# Substitutions in a minibinder against a ribonuclease P protein

The target is the ribonuclease P protein component from a Chloroflexota bacterium.

Target sequence: MPAFPTLRRRADFEAVVRSGSVSATRLLVLRARRTEGPTTRIGLATPASLGGAVERNRVRRRMRELVRARHGEMGAGWDLLMIMKPAAAAATYAELGAVLDSALARAGVLGE

Starting minibinder: MSAKEVLELGEKDAEDPEKEYYDPLLAAMVVIAGFEEEEEKVEDKFMKRYREEADNSEPSVETVFRILREIVEEQ

Here is the predicted structure of the unmutated complex.
Amino acid sequence: MPAFPTLRRRADFEAVVRSGSVSATRLLVLRARRTEGPTTRIGLATPASLGGAVERNRVRRRMRELVRARHGEMGAGWDLLMIMKPAAAAATYAELGAVLDSALARAGVLGE
Amino acid sequence: MSAKEVLELGEKDAEDPEKEYYDPLLAAMVVIAGFEEEEEKVEDKFMKRYREEADNSEPSVETVFRILREIVEEQ
Repeated sequence: MPAFPTLRRRADFEAVVRSGSVSATRLLVLRARRTEGPTTRIGLATPASLGGAVERNRVRRRMRELVRARHGEMGAGWDLLMIMKPAAAAATYAELGAVLDSALARAGVLGE
Repeated sequence: MSAKEVLELGEKDAEDPEKEYYDPLLAAMVVIAGFEEEEEKVEDKFMKRYREEADNSEPSVETVFRILREIVEEQ
């Protein structure tokens, strides 16, 4: 059960990809687009090259926890697309948190 | 892992009925992120071709993987 709103529509994904800022790190790529919506919506994905289903689910679970902890500070008006990179499979929880914070700060999402 | 191997894994994963990314555009972005090198170049080429296909109809997962394969084979 998701603890935060998610991206769902093709047009919303396309808008984030086409016009959103990009904050790339070794462990993830964050695309962020300012919107007029009442919430911040998040798409999170893990590539097959990261590992099998068990490993991808573990990374996804950790990232969902890290996002949930920060969601309230993101405010409203963002569409975020977070795509994990293969290196994330070997990363520690602390490393994932640090790169997420760095990416969100670079995109201007945190700090309101 | 080579771009060809990443693509093959993505194609196999897309055949999984319980896959977590069923949207064609999201599936493509996820595969492209797995290349790690030159992902921005691949993404730019992909988006140009994807937009051309989208003008006629909503691209399927099969279509997005066909576009990606063509791009990989050009390199």

Every structure and outcome here is a computational prediction, and none has been measured in a laboratory.

## Ala13, Ser34 and Gln43

With alanine in place of Asp13, serine in place of Gly34 and glutamine in place of Glu43, the binder scores below the starting design and has no reliable placement on the target. Asp13 had formed a salt bridge with target Arg56, and Glu43 another with target Arg31, while Gly34 only grazed the surface. Losing these charge pairs is a plausible cause, although the substitutions cannot be separated.

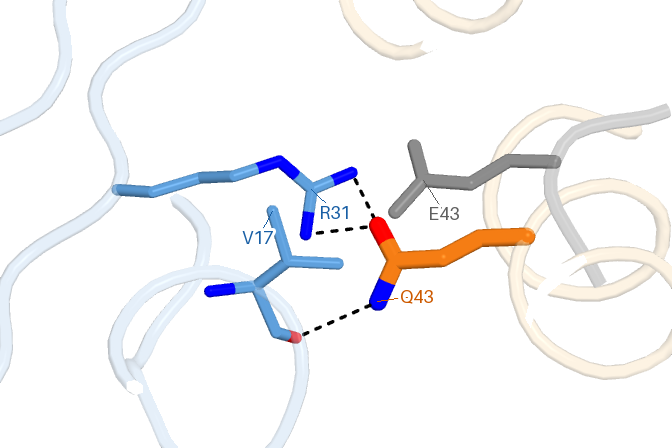
Glutamine in place of Glu43 near target Val17 and Arg31, with the old side chain gray, the new one orange and target residues blue. Dashes in these pictures mark polar contacts in a single prediction; the description keeps to bonds found in a majority of the models.

## Gln58

Glutamine in place of Glu58 scores about level with the starting design, which remains the running best. Both side chains rest against target Arg10, and the neutral amide adds a hydrogen bond to it. The charge at this loop position seems dispensable here.

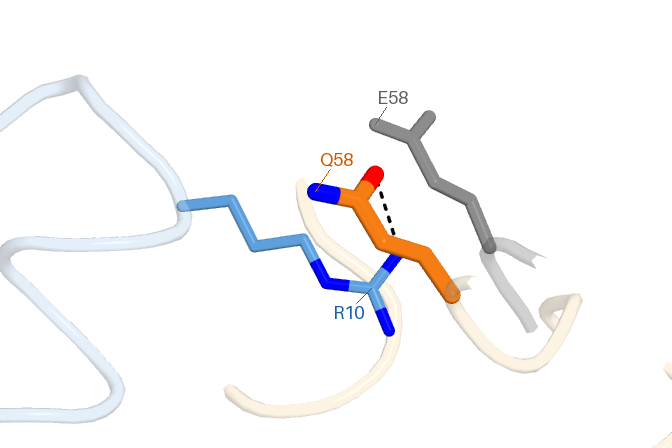
Glutamine in place of Glu58, beside target Arg10.

## Gly23, Met39 and Glu44

A variant with glycine in place of Asp23, methionine in place of Glu39 and glutamate in place of Asp44 scores above the starting design and becomes the running best. Position 39, in the third helix, trades a salt bridge with target Lys85 for hydrophobic contact with target Val29. Asp23 had lain against target Phe13, whereas glycine just brushes target Arg10 and Glu14. Neither residue at position 44 makes a lasting contact.

The binder also shifts: its Tyr21 reaches target Phe13, its Leu25 backbone hydrogen-bonds to target Glu14, and its Asp13 exchanges the bridge to target Arg56 for a hydrogen bond to the backbone of target Ala48. Removing the acidic side chain at 23 may let the loop approach the target's Glu14, but no single substitution can take the credit.

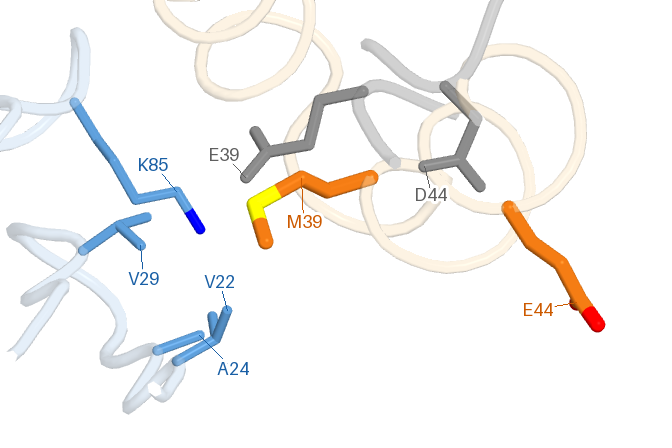
Methionine in place of Glu39 and glutamate in place of Asp44, with target Val22, Ala24, Val29 and Lys85.

## Glu51

Glutamate in place of Arg51 scores below the running best. The arginine had no persistent partner, and the glutamate forms a salt bridge with target Arg18. Meanwhile, the backbones of binder Leu25 and Leu26 lose their hydrogen bonds to target Glu14. The new pair may disturb the seating of the second helix, though the contacts do not establish the cause.

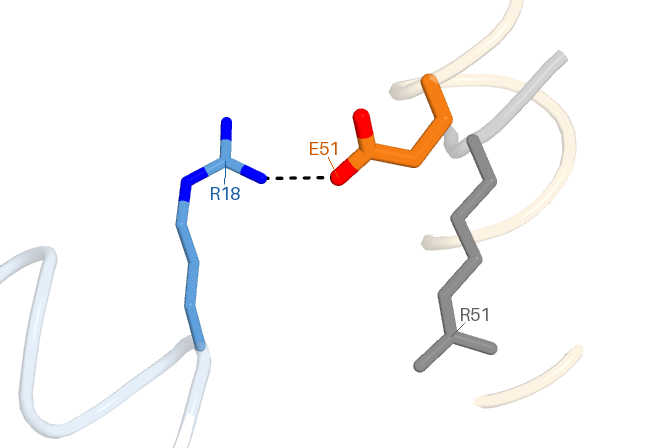
Glutamate in place of Arg51, beside target Arg18.

## Leu34

With leucine in place of Gly34, the variant scores about the same as the running best and is not kept. Leucine rests on target Pro86, which glycine scarcely reached, and binder Glu36 gains a salt bridge with target Lys85. Binder Leu9 leaves target Ala48, and the same backbone bonds to target Glu14 disappear, so their loss does not always bring a net penalty.

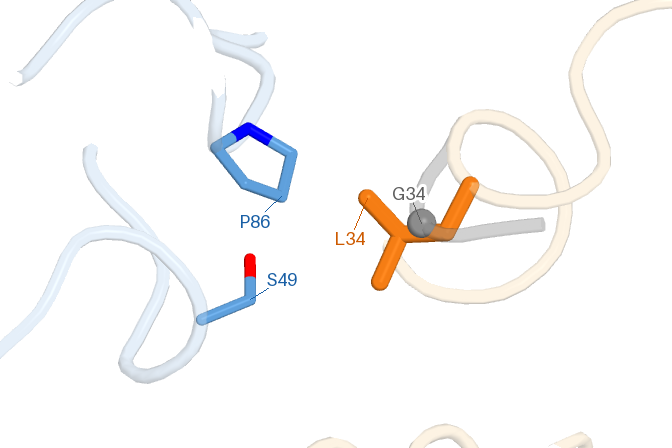
Leucine in place of Gly34, with target Ser49 and Pro86.

## Leu20

Leucine in place of Glu20 yields a design that scores below the running best. The glutamate's backbone had hydrogen-bonded to target Arg10, while leucine finds no regular partner. Binder Tyr22 replaces Tyr21 against target Phe13, and the backbone bonds to target Glu14 are lost. A hydrophobic residue may be a poor fit for a loop facing an arginine-rich surface.

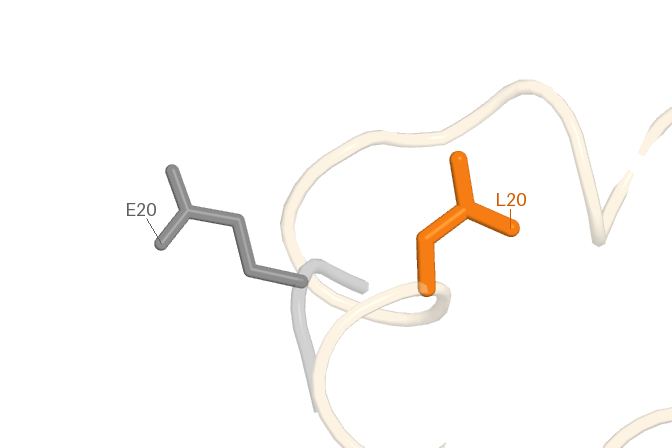
Leucine in place of Glu20, with the old binder superimposed on the new pose.

## Arg20, Asp43 and Arg58

Together, arginine in place of Glu20, aspartate in place of Glu43 and arginine in place of Glu58 score far below the running best. No dependable arrangement of the complex emerges. Previously, Glu20 bonded through its backbone to target Arg10, Glu43 paired with target Arg31, and Glu58 lay near the like charge of target Glu14. Repulsion between the new arginines and the basic target could outweigh any relief at position 58.

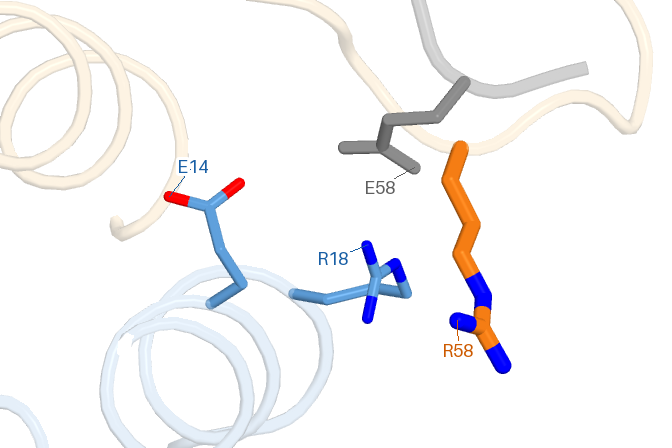
Arginine in place of Glu58 near target Glu14 and Arg18, with the variant superimposed on the earlier pose.

## Glu4, Asp43 and Glu75

The variant carrying glutamate in place of Lys4, aspartate in place of Glu43 and glutamate in place of Gln75 scores below the running best. Positions 4 and 75 have no stable target contact before or after, and the shorter aspartate keeps the salt bridge with target Arg31. Packing is gained on target Leu81, Ile83 and Pro86, while the backbone bonds to target Glu14 are lost. These mixed changes do not clearly explain the decline.

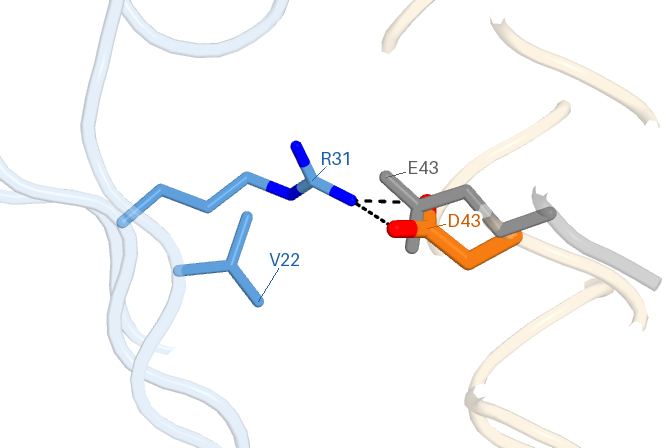
Aspartate in place of Glu43, with target Val22 and Arg31.

## Ala26

Alanine in place of Leu26 scores above the running best and is carried forward. Like leucine, it lies against target Phe13 and hydrogen-bonds through its backbone to target Glu14. Elsewhere, binder Val30 gains contact with target Ala45, Tyr22 takes over from Tyr21 on target Phe13, and Val6 from Leu9 on target Ser49. The smaller side chain probably lets the second helix settle more comfortably against the target.

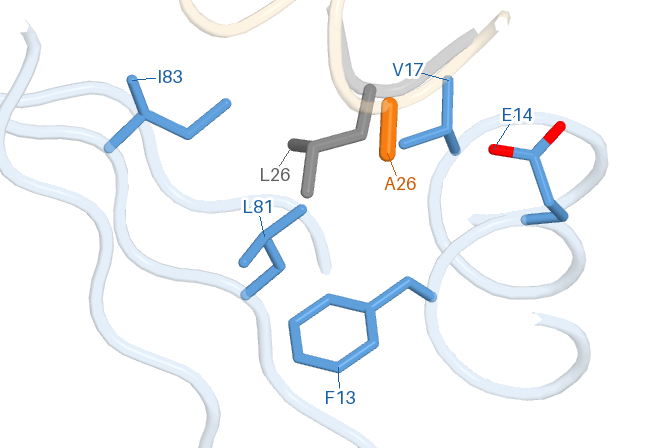
Alanine in place of Leu26, with target Phe13, Glu14, Val17, Leu81 and Ile83.

## Ala30, Asn33 and Arg36

With alanine in place of Val30, asparagine in place of Ala33 and arginine in place of Glu36, the design scores far below the running best, and its position on the target becomes uncertain. Val30 had covered target Ala45, Pro47 and Ile83, Ala33 had touched that same isoleucine, and Glu36 had rested on target Pro86. Less hydrophobic cover, a polar amide on a nonpolar patch and a positive charge near target Lys85 could each contribute.

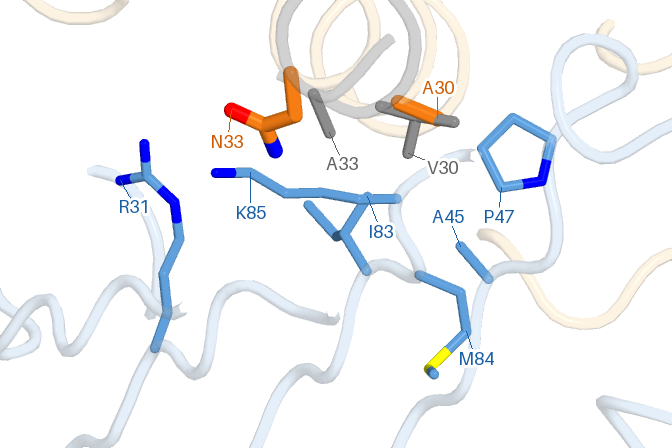
Asparagine in place of Ala33 and alanine in place of Val30, with target residues including Ala45, Pro47 and Ile83.

## Ser6, Tyr19 and Tyr23

Serine in place of Val6, tyrosine in place of Lys19 and tyrosine in place of Gly23 jointly score far below the running best. Position 6 loses contact with target Ser49, and position 19 no longer holds a like charge near target Arg56. Glycine's backbone had bonded to target Glu14; Tyr23 instead spreads over target Arg9, Arg10 and Phe13 and hydrogen-bonds to the backbone of target Arg8.

The binder shifts, and its second helix loses its backbone bonds to target Glu14. Despite its added contacts, the ring may wedge the loop out of position.

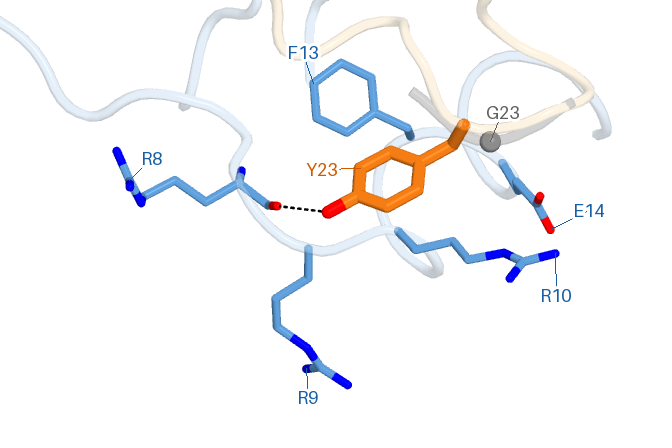
Tyrosine in place of Gly23, with target Arg8, Arg9, Arg10, Phe13 and Glu14.

## Asn1, Gln23 and Gln43

A binder with asparagine in place of Met1, glutamine in place of Gly23 and glutamine in place of Glu43 scores far below the running best and cannot be placed with confidence. All the replaced residues had partners: target Ser49 for Met1, target Glu14 for the Gly23 backbone and target Arg31 for Glu43. Crowding at 23 and loss of charge at 43 are both plausible causes.

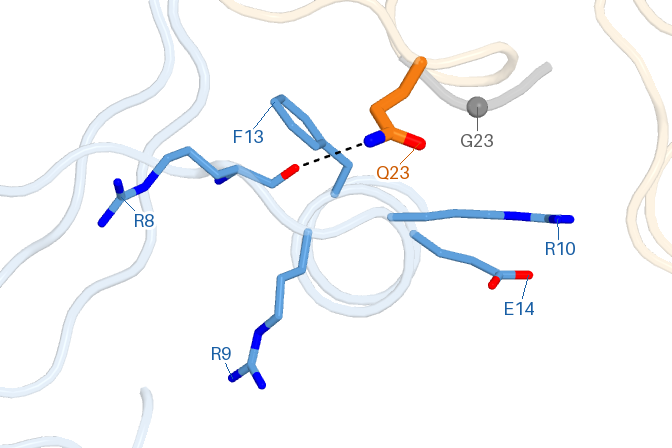
Glutamine in place of Gly23, with target Arg8, Arg9, Arg10, Phe13 and Glu14.

## Ile23

On its own, isoleucine in place of Gly23 scores far below the running best. Glycine's backbone had bonded to target Glu14, whereas this variant has no well-defined docking. Position 23 is therefore enough to cause a large drop. The starting pose accommodated aspartate, but the shifted one seems either to leave no room for a bulky side chain or to need glycine's backbone flexibility.

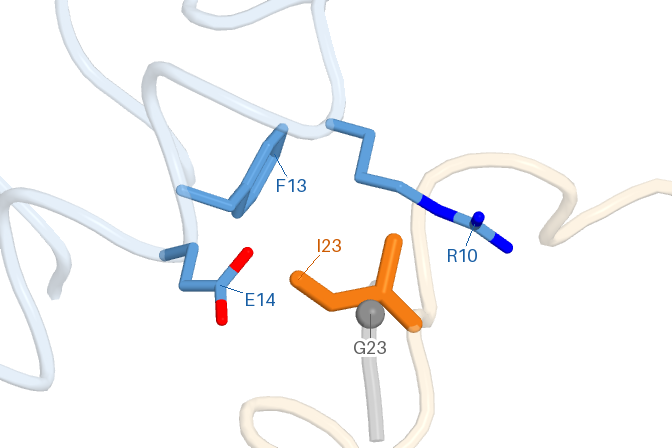
Isoleucine in place of Gly23, with target Arg10, Phe13 and Glu14.

## Val9, Gln23 and Gln25

Combining valine in place of Leu9, glutamine in place of Gly23 and glutamine in place of Leu25 gives a variant that scores far below the running best. Its modelled placement is unreliable. Leu9 had touched target Ala48, and Leu25 had lain across target Val17 and Arg18. Weakening that packing may matter, but the loss of Gly23 beside target Glu14 could be sufficient.

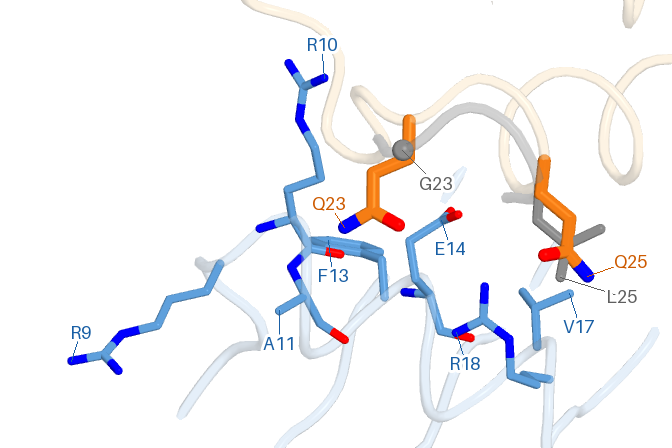
Glutamine in place of both Leu25 and Gly23, superimposed on the earlier pose near target Arg10, Phe13, Glu14, Val17 and Arg18.

## Val27, Phe50 and Glu51

With valine in place of Ala27, phenylalanine in place of Tyr50 and glutamate in place of Arg51, the variant scores above the running best and replaces it. Position 27 remains without a consistent target contact, and either ring at 50 only skims target Arg18, with which Glu51 now forms a salt bridge. Binder Glu20 gains a bridge to target Arg64, Asp13 meets target Pro47, and Tyr21 returns to target Phe13. Binder Lys19 is no longer close to target Arg56.

Glu51 alone scored below an earlier running best despite making the same bridge. Its value therefore seems to depend on its surroundings, now including Ala26, or else the accompanying substitutions supply the gain.

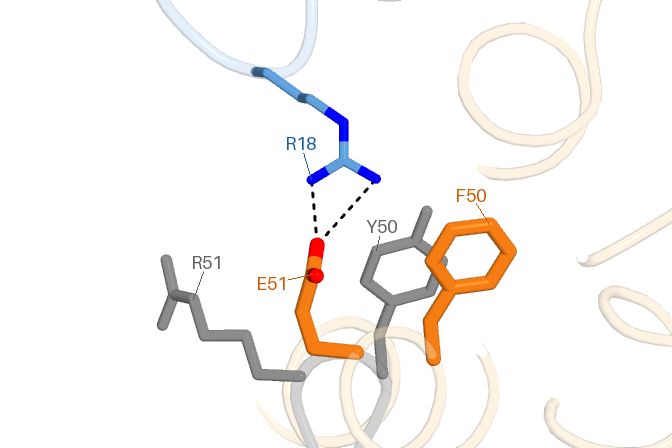
Phenylalanine in place of Tyr50 and glutamate in place of Arg51, beside target Arg18.

## Trp29

Tryptophan in place of Met29 scores far below the running best. Methionine, in the second helix, had fitted against target Val17 and Arg31. The indole keeps these contacts and adds target Val22, Val29 and Ile83. However, binder Asp13 loses its contact with target Pro47 and its hydrogen bond to target Ala48, and binder Glu20 loses its bridge to target Arg64. The large, rigid ring may gain local packing by levering other parts of the binder away.

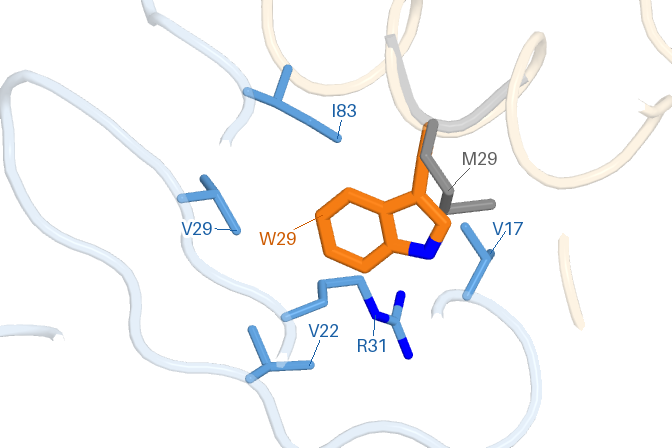
Tryptophan in place of Met29, with target Val17, Val22, Val29, Arg31 and Ile83.

## Glu24, Thr25 and Glu34

The design with glutamate in place of Pro24, threonine in place of Leu25 and glutamate in place of Gly34 scores below the running best. Where proline leaned on target Arg10, Glu24 forms a salt bridge, but it also approaches the like charge of target Glu14. Thr25 hydrogen-bonds to that glutamate while giving up leucine's contacts with target Val17 and Arg18. Glu34 engages target Ser49 and Pro86, which glycine hardly reached.

Binder Ala26 also leaves target Phe13, and binder Glu58 loses a bridge to target Arg10. The new polar contacts apparently do not repay these losses.

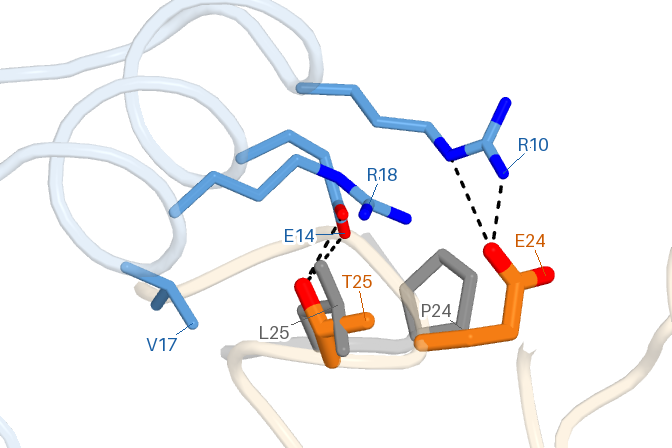
Threonine in place of Leu25 and glutamate in place of Pro24, with target Arg10, Glu14, Val17 and Arg18.

## The resulting design and what the predictions favor

The overall best is the variant that introduces Val27, Phe50 and Glu51 while inheriting Gly23, Ala26, Met39 and Glu44. It scores far above the starting design, and its interface is predicted with confidence.

Final sequence: MSAKEVLELGEKDAEDPEKEYYGPLAVAMVVIAGFEEEMEKVEEKFMKRFEEEADNSEPSVETVFRILREIVEEQ

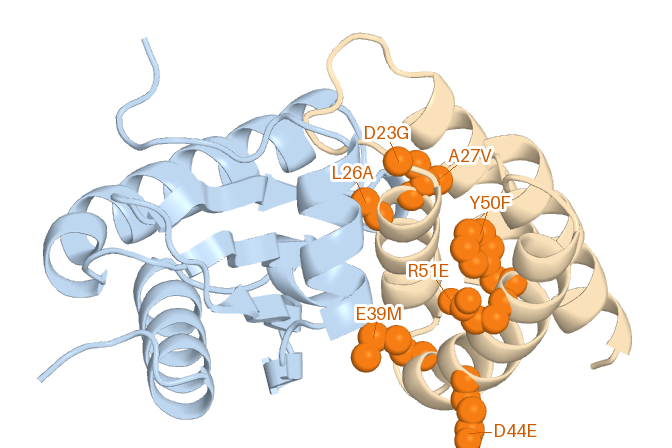
The whole final complex, with the target pale blue, the binder pale orange and side chains that differ from the start as orange spheres.

The predictions favor a binder whose second helix presents small and medium hydrophobic side chains: Leu25 and Met29 on target Val17, Ala26 on target Phe13, and Val30 on target Ala45, Pro47 and Ile83. Binder Leu9, Tyr21, Tyr22 and Met39 extend this packing, and glycine is preferred at position 23, just before the helix.

Around this centre, they favor acidic residues facing the target's arginines. Binder Asp13, Glu20, Glu43, Glu51 and Glu58 pair with target Arg56, Arg64, Arg31, Arg18 and Arg10, respectively, although neither Glu51 nor Glu58 shows a benefit in isolation.

The predictions disfavor bulk at binder position 23, tryptophan at 29 and leucine at 20. Combined substitutions also argue, less directly, against neutralizing Glu43, adding arginines at the rim or making the hydrophobic face polar. Extra contacts at one position appear useful only when the rest of the binder stays well seated.